Engineer: This site on the DUF951 domain-containing protein mixes lysines, arginines and aspartates with exposed hydrophobic side chains. How does an antibody cover such a surface and repay the cost of stripping water from its charges? The starting design is an Fv, numbered sequentially along each chain.

Target: MPLKLNVGDIVVLKKSHPCGGNEFEIKRVGMDFRIKCIKCGKELWIDRVNLEKRVRKVMQAEGGEEKA

Starting design: VH: QVQLVQSGAEVKKPGASVKVSCKAFGYDFIDDDIHWVRQAPGQGLEWVGWIDPEDGETKYAQKFQGRVTMTRDTSISTAYMELSRLRSDDTAVYYCARETSDVITMALDVWGQGTMVTVSS VL: DIQMTQSPSSVSASVGDRVTIACRASQDIYDQLNWYQQRPGKAPQLLIYAADTLQSGVPSRFSGSGSGTDFTLTINSLQPEDFATYYCQQNRHDIYTFGGGTKLEIK

This is the structural model for those sequences.
């Protein structure tokens, strides 16, 4: 089942990237996702298949419930 | 230190199967996918597939669908690749490699030493 | 399927030279492109991930660039240990595809 991912949502990933942060803001939704590390600000493109495989939970822009 | 250690070389006849093991050390085995990549003598690298050790999910290259099975035993931190109905062009070194699950490094950062599989009549 | 084309297939160079190796994807892979080095008789080793980011411990004479479909690996001031085969690899859609490799030989 595909995750519902919108601009402004925060995805919490299974593993920290090199800066130590594991929370990424969805900046763009189109053919693929543009995401931004909250801790260090690095942005990257990632396709849905790879992103969904690595997501632990999604925090929706309106401050929705954390998904464990 | 993080490392992957593979089982020893195998010699097989056409039509047989081979099962190669890959034991992980120095990290939590269930955290990161294990990929299998082969290399025929004098040739380039060819991706075979991956297994997620946490739940056993797999994805195989289309070329190997129906002939490859990847499994793991989390109690001994070991991944396996079994290739059936072997033919001479399956002769290759088979590597296992770890991919961390972070979105920045989606790459194979630790490789096993390789297992030579020779298929000859 | 995304196909990866490397060029040249081989190159002869001398210690101290600058070498550029090209990799082209059959469709847009953004920055989802990695580079590996394989010395003779050894397993491959990761050099660069995310098109341009050096793996820990990789000398700064290696650099990667490009996005979309066209990528390059550059080796400045070749050293004896750099004579190896280099592979690009894409990981879009959780499917890995390697380029055909570029063998760097001593002249």

Analyst: Every structure and binding effect here is a computed prediction, plausible perhaps, but unmeasured. Binder residues carry a VH or VL label, and all others belong to the target.

Engineer: What does VH Thr105Phe/Met106Glu do?

Analyst: Predicted binding is about unchanged, so the starting design remains the running best. VH Phe105 reaches His17, Pro18 and Leu44, where threonine has no lasting contact. VH Glu106 trades methionine's packing against Ile46, Asn50 and Arg54 for a salt bridge to Arg54. Meanwhile VH Val103 leaves Leu13 and Phe24, so gains and losses may cancel.

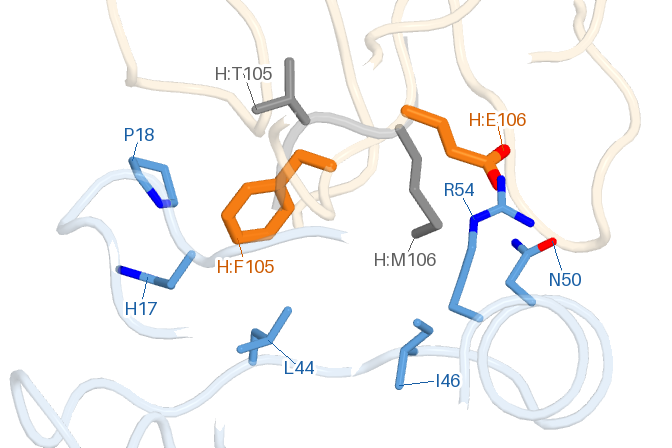
VH Thr105Phe/Met106Glu with His17, Pro18, Leu44 and Arg54, showing old side chains in gray, new ones in orange and target residues in blue. In every panel, a dashed line is a polar contact in that particular model; the text follows the consensus of the predictions, so the two can differ.

Engineer: And VH Asp32Gly with VL Gln32Leu?

Analyst: That is a large predicted loss. The original residues supply a salt bridge to Lys15 and a hydrogen bond to Asp47, respectively, which neither new side chain can form. The candidate cannot be placed reliably on the target, so its contacts are unknown and neither substitution can be singled out.

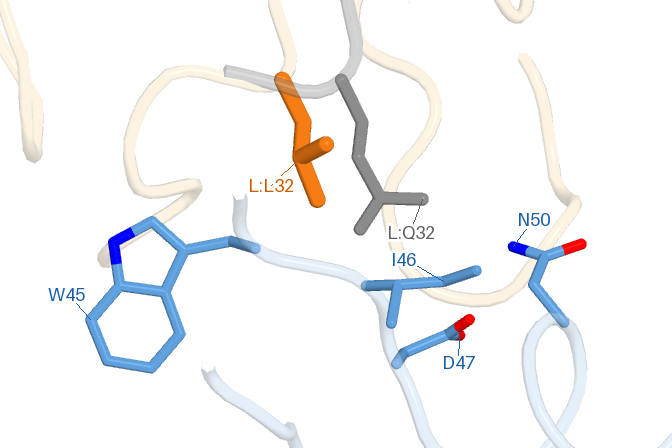
VL Gln32Leu with Trp45, Ile46, Asp47 and Asn50.

Engineer: How does VH Glu54Asp/Val103Phe fare?

Analyst: Its computed effect is neutral, and it is not kept. VH Phe103 retains valine's contacts with Leu13 and Phe24 and extends to Ile35, Leu44 and Ile46. Neither acid at VH 54 engages the target steadily. Covering more hydrophobic surface brings no evident benefit in this pairing.

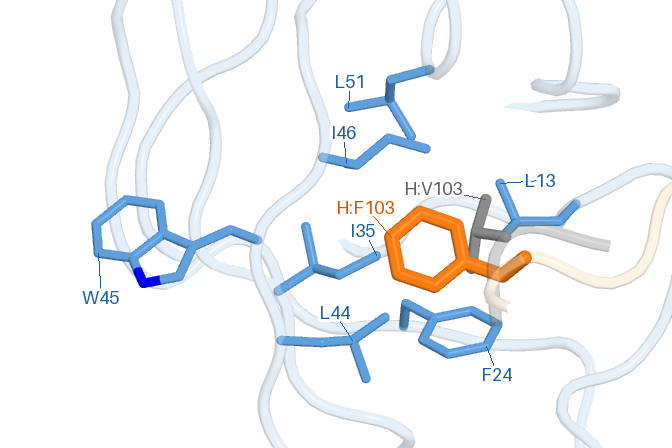
VH Val103Phe with Leu13, Phe24, Ile35, Leu44 and Ile46.

Engineer: What about VL Gln32Arg/His93Asn?

Analyst: The prediction stays level, leaving the running best in place. The hydrogen bond from VL 32 moves from Asp47 to the Trp45 backbone, while VL 93 gives up Asp47 for a backbone hydrogen bond with Asn50, which VL Asn91 loses. Although VH Glu54 gains a salt bridge to Lys14, this looks mostly like an exchange of polar partners.

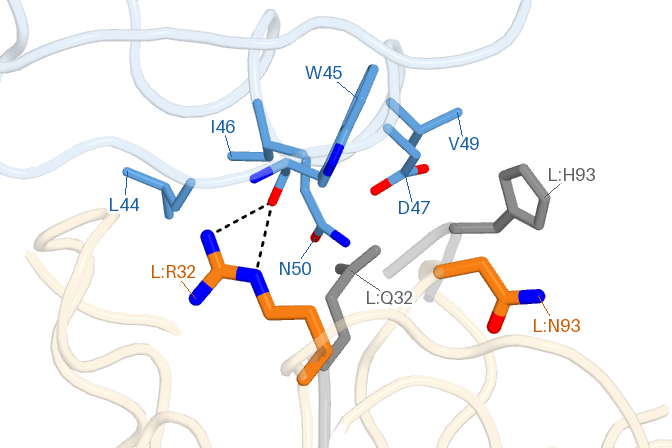
VL Gln32Arg/His93Asn with Trp45, Asp47 and Asn50.

Engineer: And VH Thr100Asp alone?

Analyst: It is predicted to bind about as well as the running best and is set aside. Threonine only grazes Lys15, whereas aspartate forms a salt bridge with it. Hydrogen bonds around Asp47 also rearrange. The new ion pair may only just repay the cost of desolvating its charges.

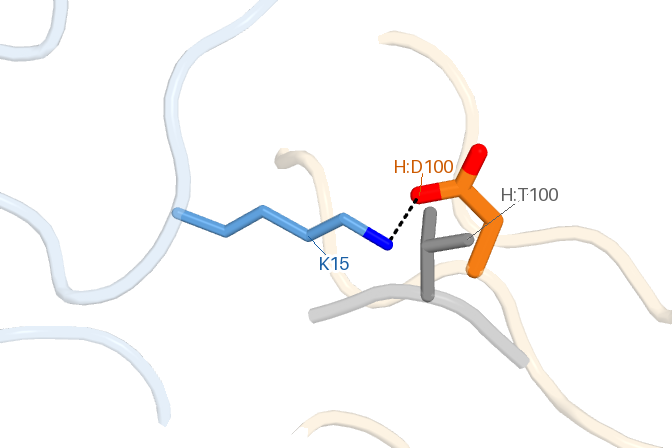
VH Thr100Asp with Lys15.

Engineer: What happens with VL Tyr49Trp/Arg92Asp?

Analyst: The modelled interface deteriorates. VL Arg92 pairs with target Asp32 and lies against Asp47, so aspartate there puts a negative charge beside both acids. At framework position VL 49, tryptophan merely brushes Pro18, where tyrosine makes no steady contact. Repulsion is the likelier cause, though the substitutions are not separated.

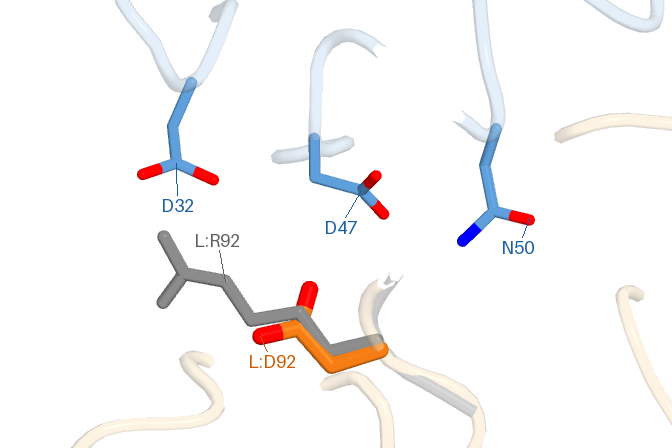
VL Arg92Asp with target Asp32, Asp47 and Asn50.

Engineer: What does VL Asn91Gly give?

Analyst: A predicted gain, and it becomes the running best. The backbone hydrogen bond from this CDR-L3 position to Asn50 survives without the side chain. VL Gln32 now bonds to the Trp45 backbone and VL Asp94 meets Val49, while VH Ile104 and VH Met106 lose some packing. Glycine may let the loop settle more comfortably, but the contacts alone do not explain the gain.

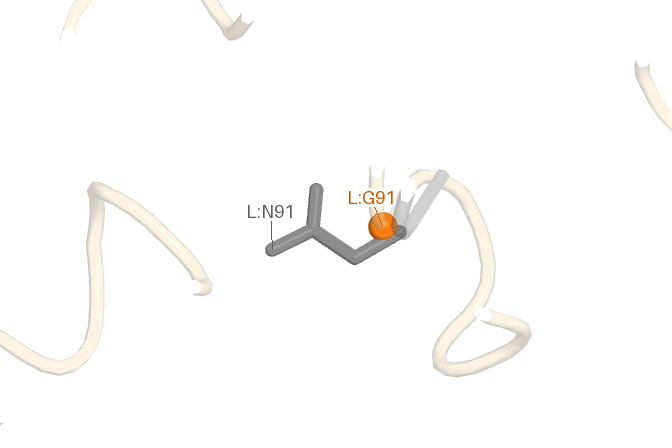
Close-up of VL Asn91Gly.

Engineer: From there, how about VL Tyr30Asn/Gly91Thr?

Analyst: No appreciable change is predicted, so VL Gly91 stays. VL Asn30 still touches Trp45 but lacks tyrosine's hydrogen bond and packing with target Asp32. VL Thr91 preserves the backbone bond to Asn50, suggesting that glycine is not the only workable residue there.

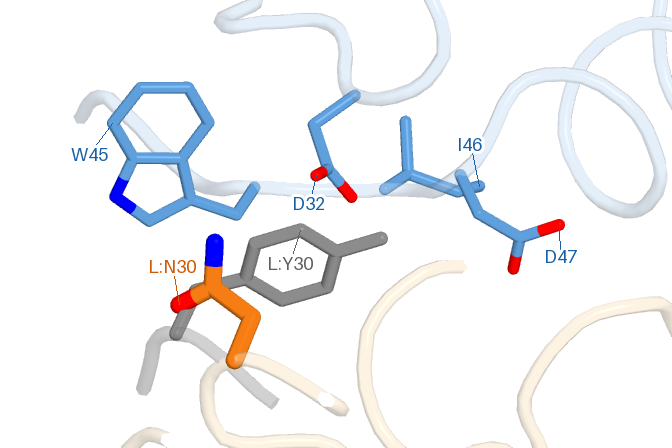
VL Tyr30Asn with target Asp32, Trp45, Ile46 and Asp47.

Engineer: And VH Asp102Arg?

Analyst: This candidate is predicted to bind more weakly. Both residues rest against Pro18, so the contacts offer no explanation. One possibility is that a positive charge in CDR-H3 is poorly suited to a target loop that already carries Lys14 and Lys15.

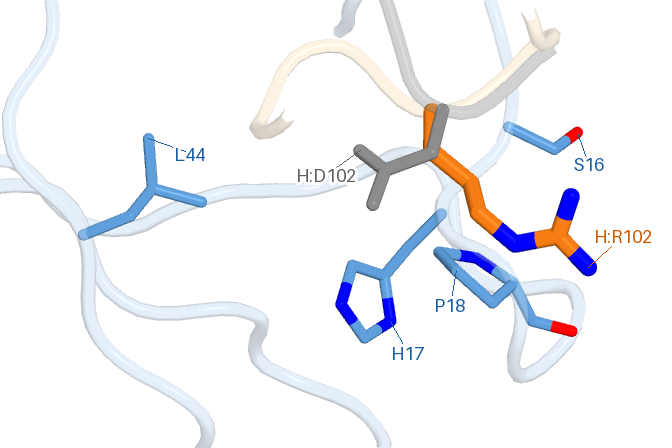
VH Asp102Arg with Ser16, His17, Pro18 and Leu44.

Engineer: What comes of VH Asp33Tyr with VL His93Tyr?

Analyst: The pair is computed to be unfavorable. VH Asp33 in CDR-H1 forms a salt bridge with Lys53, while tyrosine only skims Lys15, Lys53 and Arg54. VL Tyr93 keeps histidine's backbone hydrogen bond and packing with Asp47. That points toward the missing salt bridge, without clearing the larger ring at VL 93.

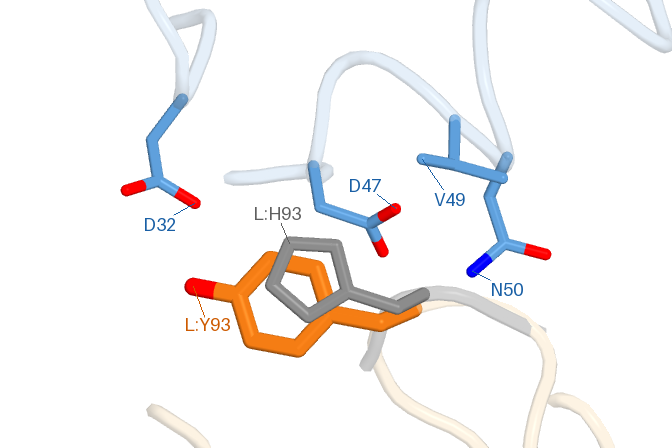
VL His93Tyr with target Asp32, Asp47, Val49 and Asn50.

Engineer: And VH Glu99Gly with VL Asp94Arg?

Analyst: The predicted effect is negative. In the running best, both acids form salt bridges with Arg54. VH Gly99 loses touch with the target, and VL Arg94, despite a hydrogen bond to Asn50, brings positive charge close to Lys53 and Arg54. The binder shifts, and VH Trp50 comes off Lys53. New salt bridges appear elsewhere but apparently do not compensate.

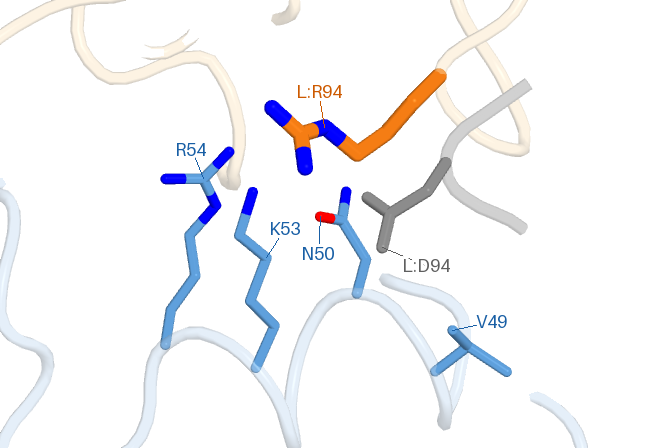
VL Asp94Arg with Val49, Asn50, Lys53 and Arg54.

Engineer: How does VL Tyr30Met/His93Asn compare?

Analyst: The modelled interface improves, and both substitutions join the running best. VL Met30 loses tyrosine's hydrogen bond to target Asp32 but still lies against that residue and Trp45, and also reaches Ile46. VL Asn93 keeps the backbone bond to Asp47 while its packing moves from Asp47 to Val49. Slimmer side chains may fit this strand better, though each appears only alongside another substitution, so the credit cannot be divided.

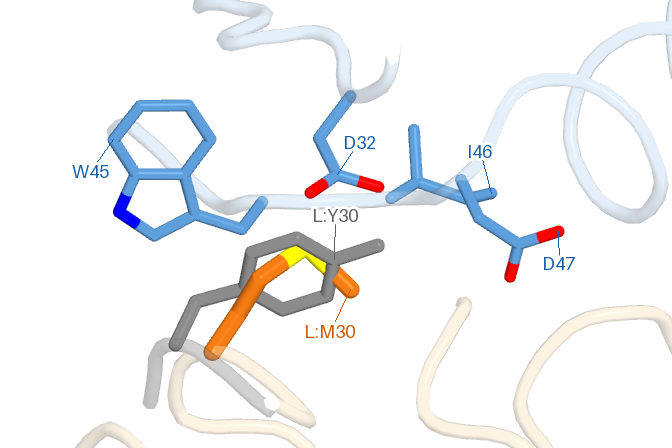
VL Tyr30Met with target Asp32, Trp45, Ile46 and Asp47.

Engineer: What about VH Glu99Asp with VL Asn93Phe?

Analyst: It is predicted to bind much more weakly. Yet VH Asp99 keeps the salt bridges that glutamate now makes with Lys15 and Arg54, and VL Phe93 keeps its backbone bond and Val49 contact while adding packing against Met31 and Asp47. VL Met30 slips off Ile46, which hardly explains so large a loss. The shorter acid or the bulky ring may introduce strain.

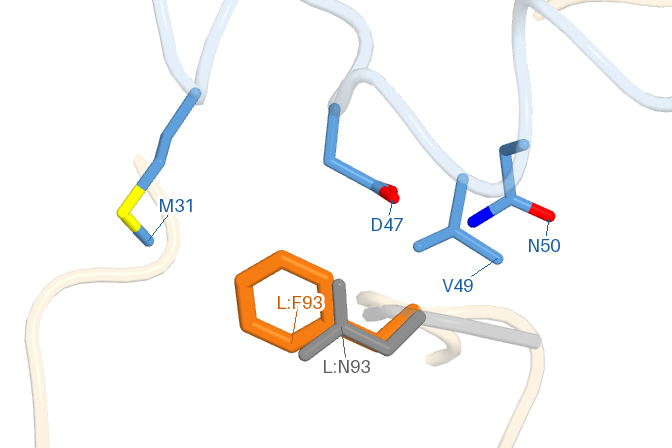
VL Asn93Phe with Met31, Asp47, Val49 and Asn50.

Engineer: And VH Asp102Asn/Ile104Gln?

Analyst: This is computed to be favorable and becomes the running best. VH Asn102 settles against Pro18, which aspartate by now only grazes, and VH 104 moves from Leu44 to His17 and Pro18. VH Ser101 gains a main-chain hydrogen bond with Ser16 and VH Asp33 a salt bridge to Arg54, although VH Asp32 loses Lys15. Together, the amides may help CDR-H3 lie along this target loop.

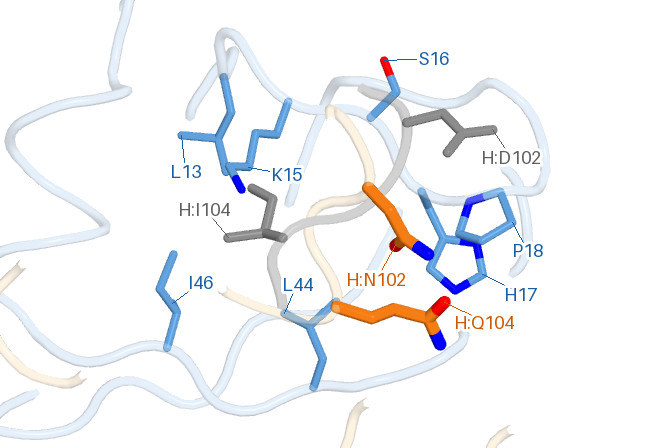
VH Asp102Asn/Ile104Gln with Ser16, His17, Pro18 and Leu44.

Engineer: What does VH Val103Pro/Gln104Leu do?

Analyst: It produces a predicted loss. VH Val103 nestles among Lys15, Ser16, His17, Phe24 and Leu44 and shares a main-chain hydrogen bond with Ser16, whereas proline touches only Pro18. VH Leu104 turns from His17 and Pro18 toward Leu13, Leu44, Ile46 and Arg54. Proline is rigid and lacks a backbone NH, so it plausibly disrupts the pairing of the loops, though leucine may contribute.

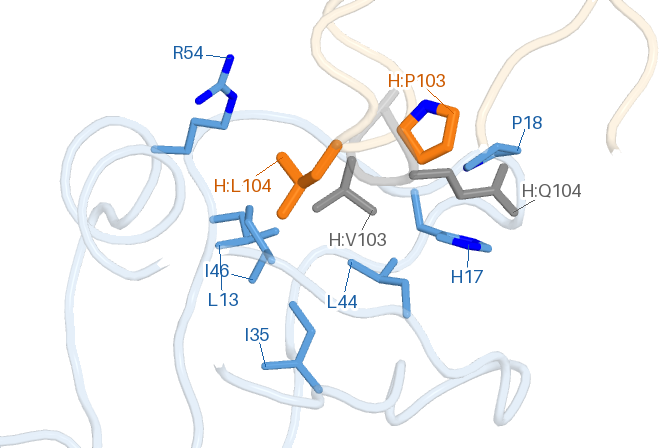
VH Val103Pro/Gln104Leu with Leu13, His17, Pro18, Leu44, Ile46 and Arg54.

Engineer: And VH Glu99Tyr?

Analyst: The modelled interface deteriorates. Glutamate bridges Lys15 and Arg54, while tyrosine makes only glancing contact with Arg54. The backbone bonds from VH Thr100 to Lys15 and VH Ser101 to Ser16 also disappear, as does the salt bridge from VH Asp33 to Arg54. This lone substitution suggests that glutamate both matches the local charge and positions its neighbors.

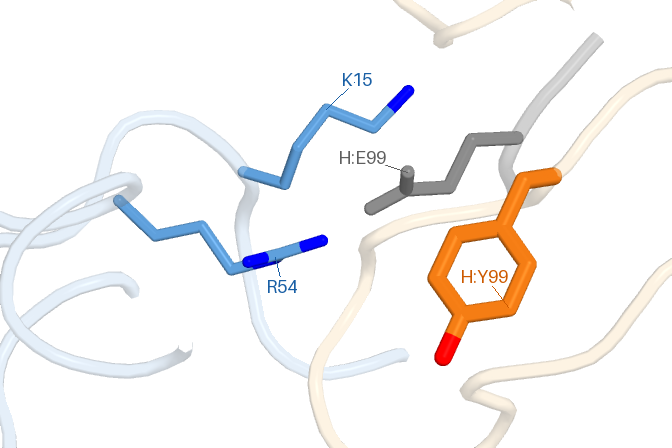
VH Glu99Tyr with Lys15 and Arg54.

Engineer: Which design is best overall?

Analyst: The one carrying VH Asp102Asn/Ile104Gln and VL Tyr30Met/Asn91Gly/His93Asn. It is predicted to bind far more tightly than the start, and its interface is modelled with confidence.

Final design: VH: QVQLVQSGAEVKKPGASVKVSCKAFGYDFIDDDIHWVRQAPGQGLEWVGWIDPEDGETKYAQKFQGRVTMTRDTSISTAYMELSRLRSDDTAVYYCARETSNVQTMALDVWGQGTMVTVSS VL: DIQMTQSPSSVSASVGDRVTIACRASQDIMDQLNWYQQRPGKAPQLLIYAADTLQSGVPSRFSGSGSGTDFTLTINSLQPEDFATYYCQQGRNDIYTFGGGTKLEIK

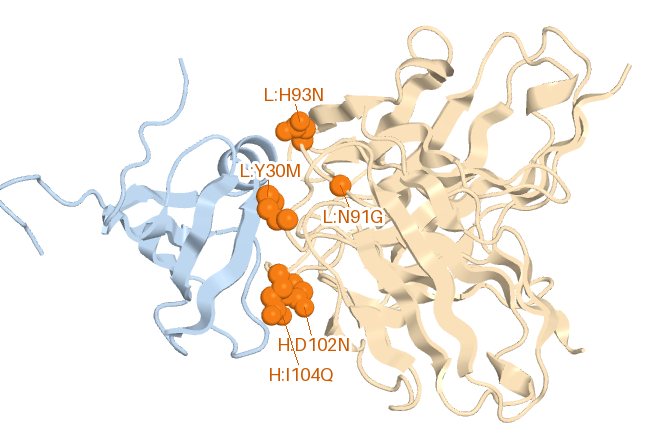
The whole final complex, with the target in pale blue, the binder in pale orange and side chains that differ from the start as orange spheres.

Engineer: So what does this target want from a binder?

Analyst: The predictions favor acids facing its basic residues: VH Asp33, VH Asp52 and VH Glu54 around Lys14, Lys53, Arg54 and Arg56, VH Glu99 between Lys15 and Arg54, and VL Asp94 at Arg54. VH Trp50 rests against Lys53, while VL Arg92 supplies the positive charge for target Asp32.

Along Lys15 to Pro18, they favor a CDR-H3 that can make backbone hydrogen bonds, with neutral amides at VH 102 and VH 104 flanking hydrophobic VH Val103. Methionines at VL 30 and VH 106 cover Trp45 and Ile46, and compact residues at VL 91 and VL 93 make backbone bonds to Asn50 and Asp47.

They disfavor tyrosine at VH 99 and arginine at VH 102. With less certainty, because the evidence comes from paired substitutions, they also disfavor reversing the charges at VL 92 and VL 94, removing the CDR-H1 acids, shortening VH Glu99, and placing proline at VH 103 or a large ring at VL 93. Extra contacts alone do not ensure a predicted gain.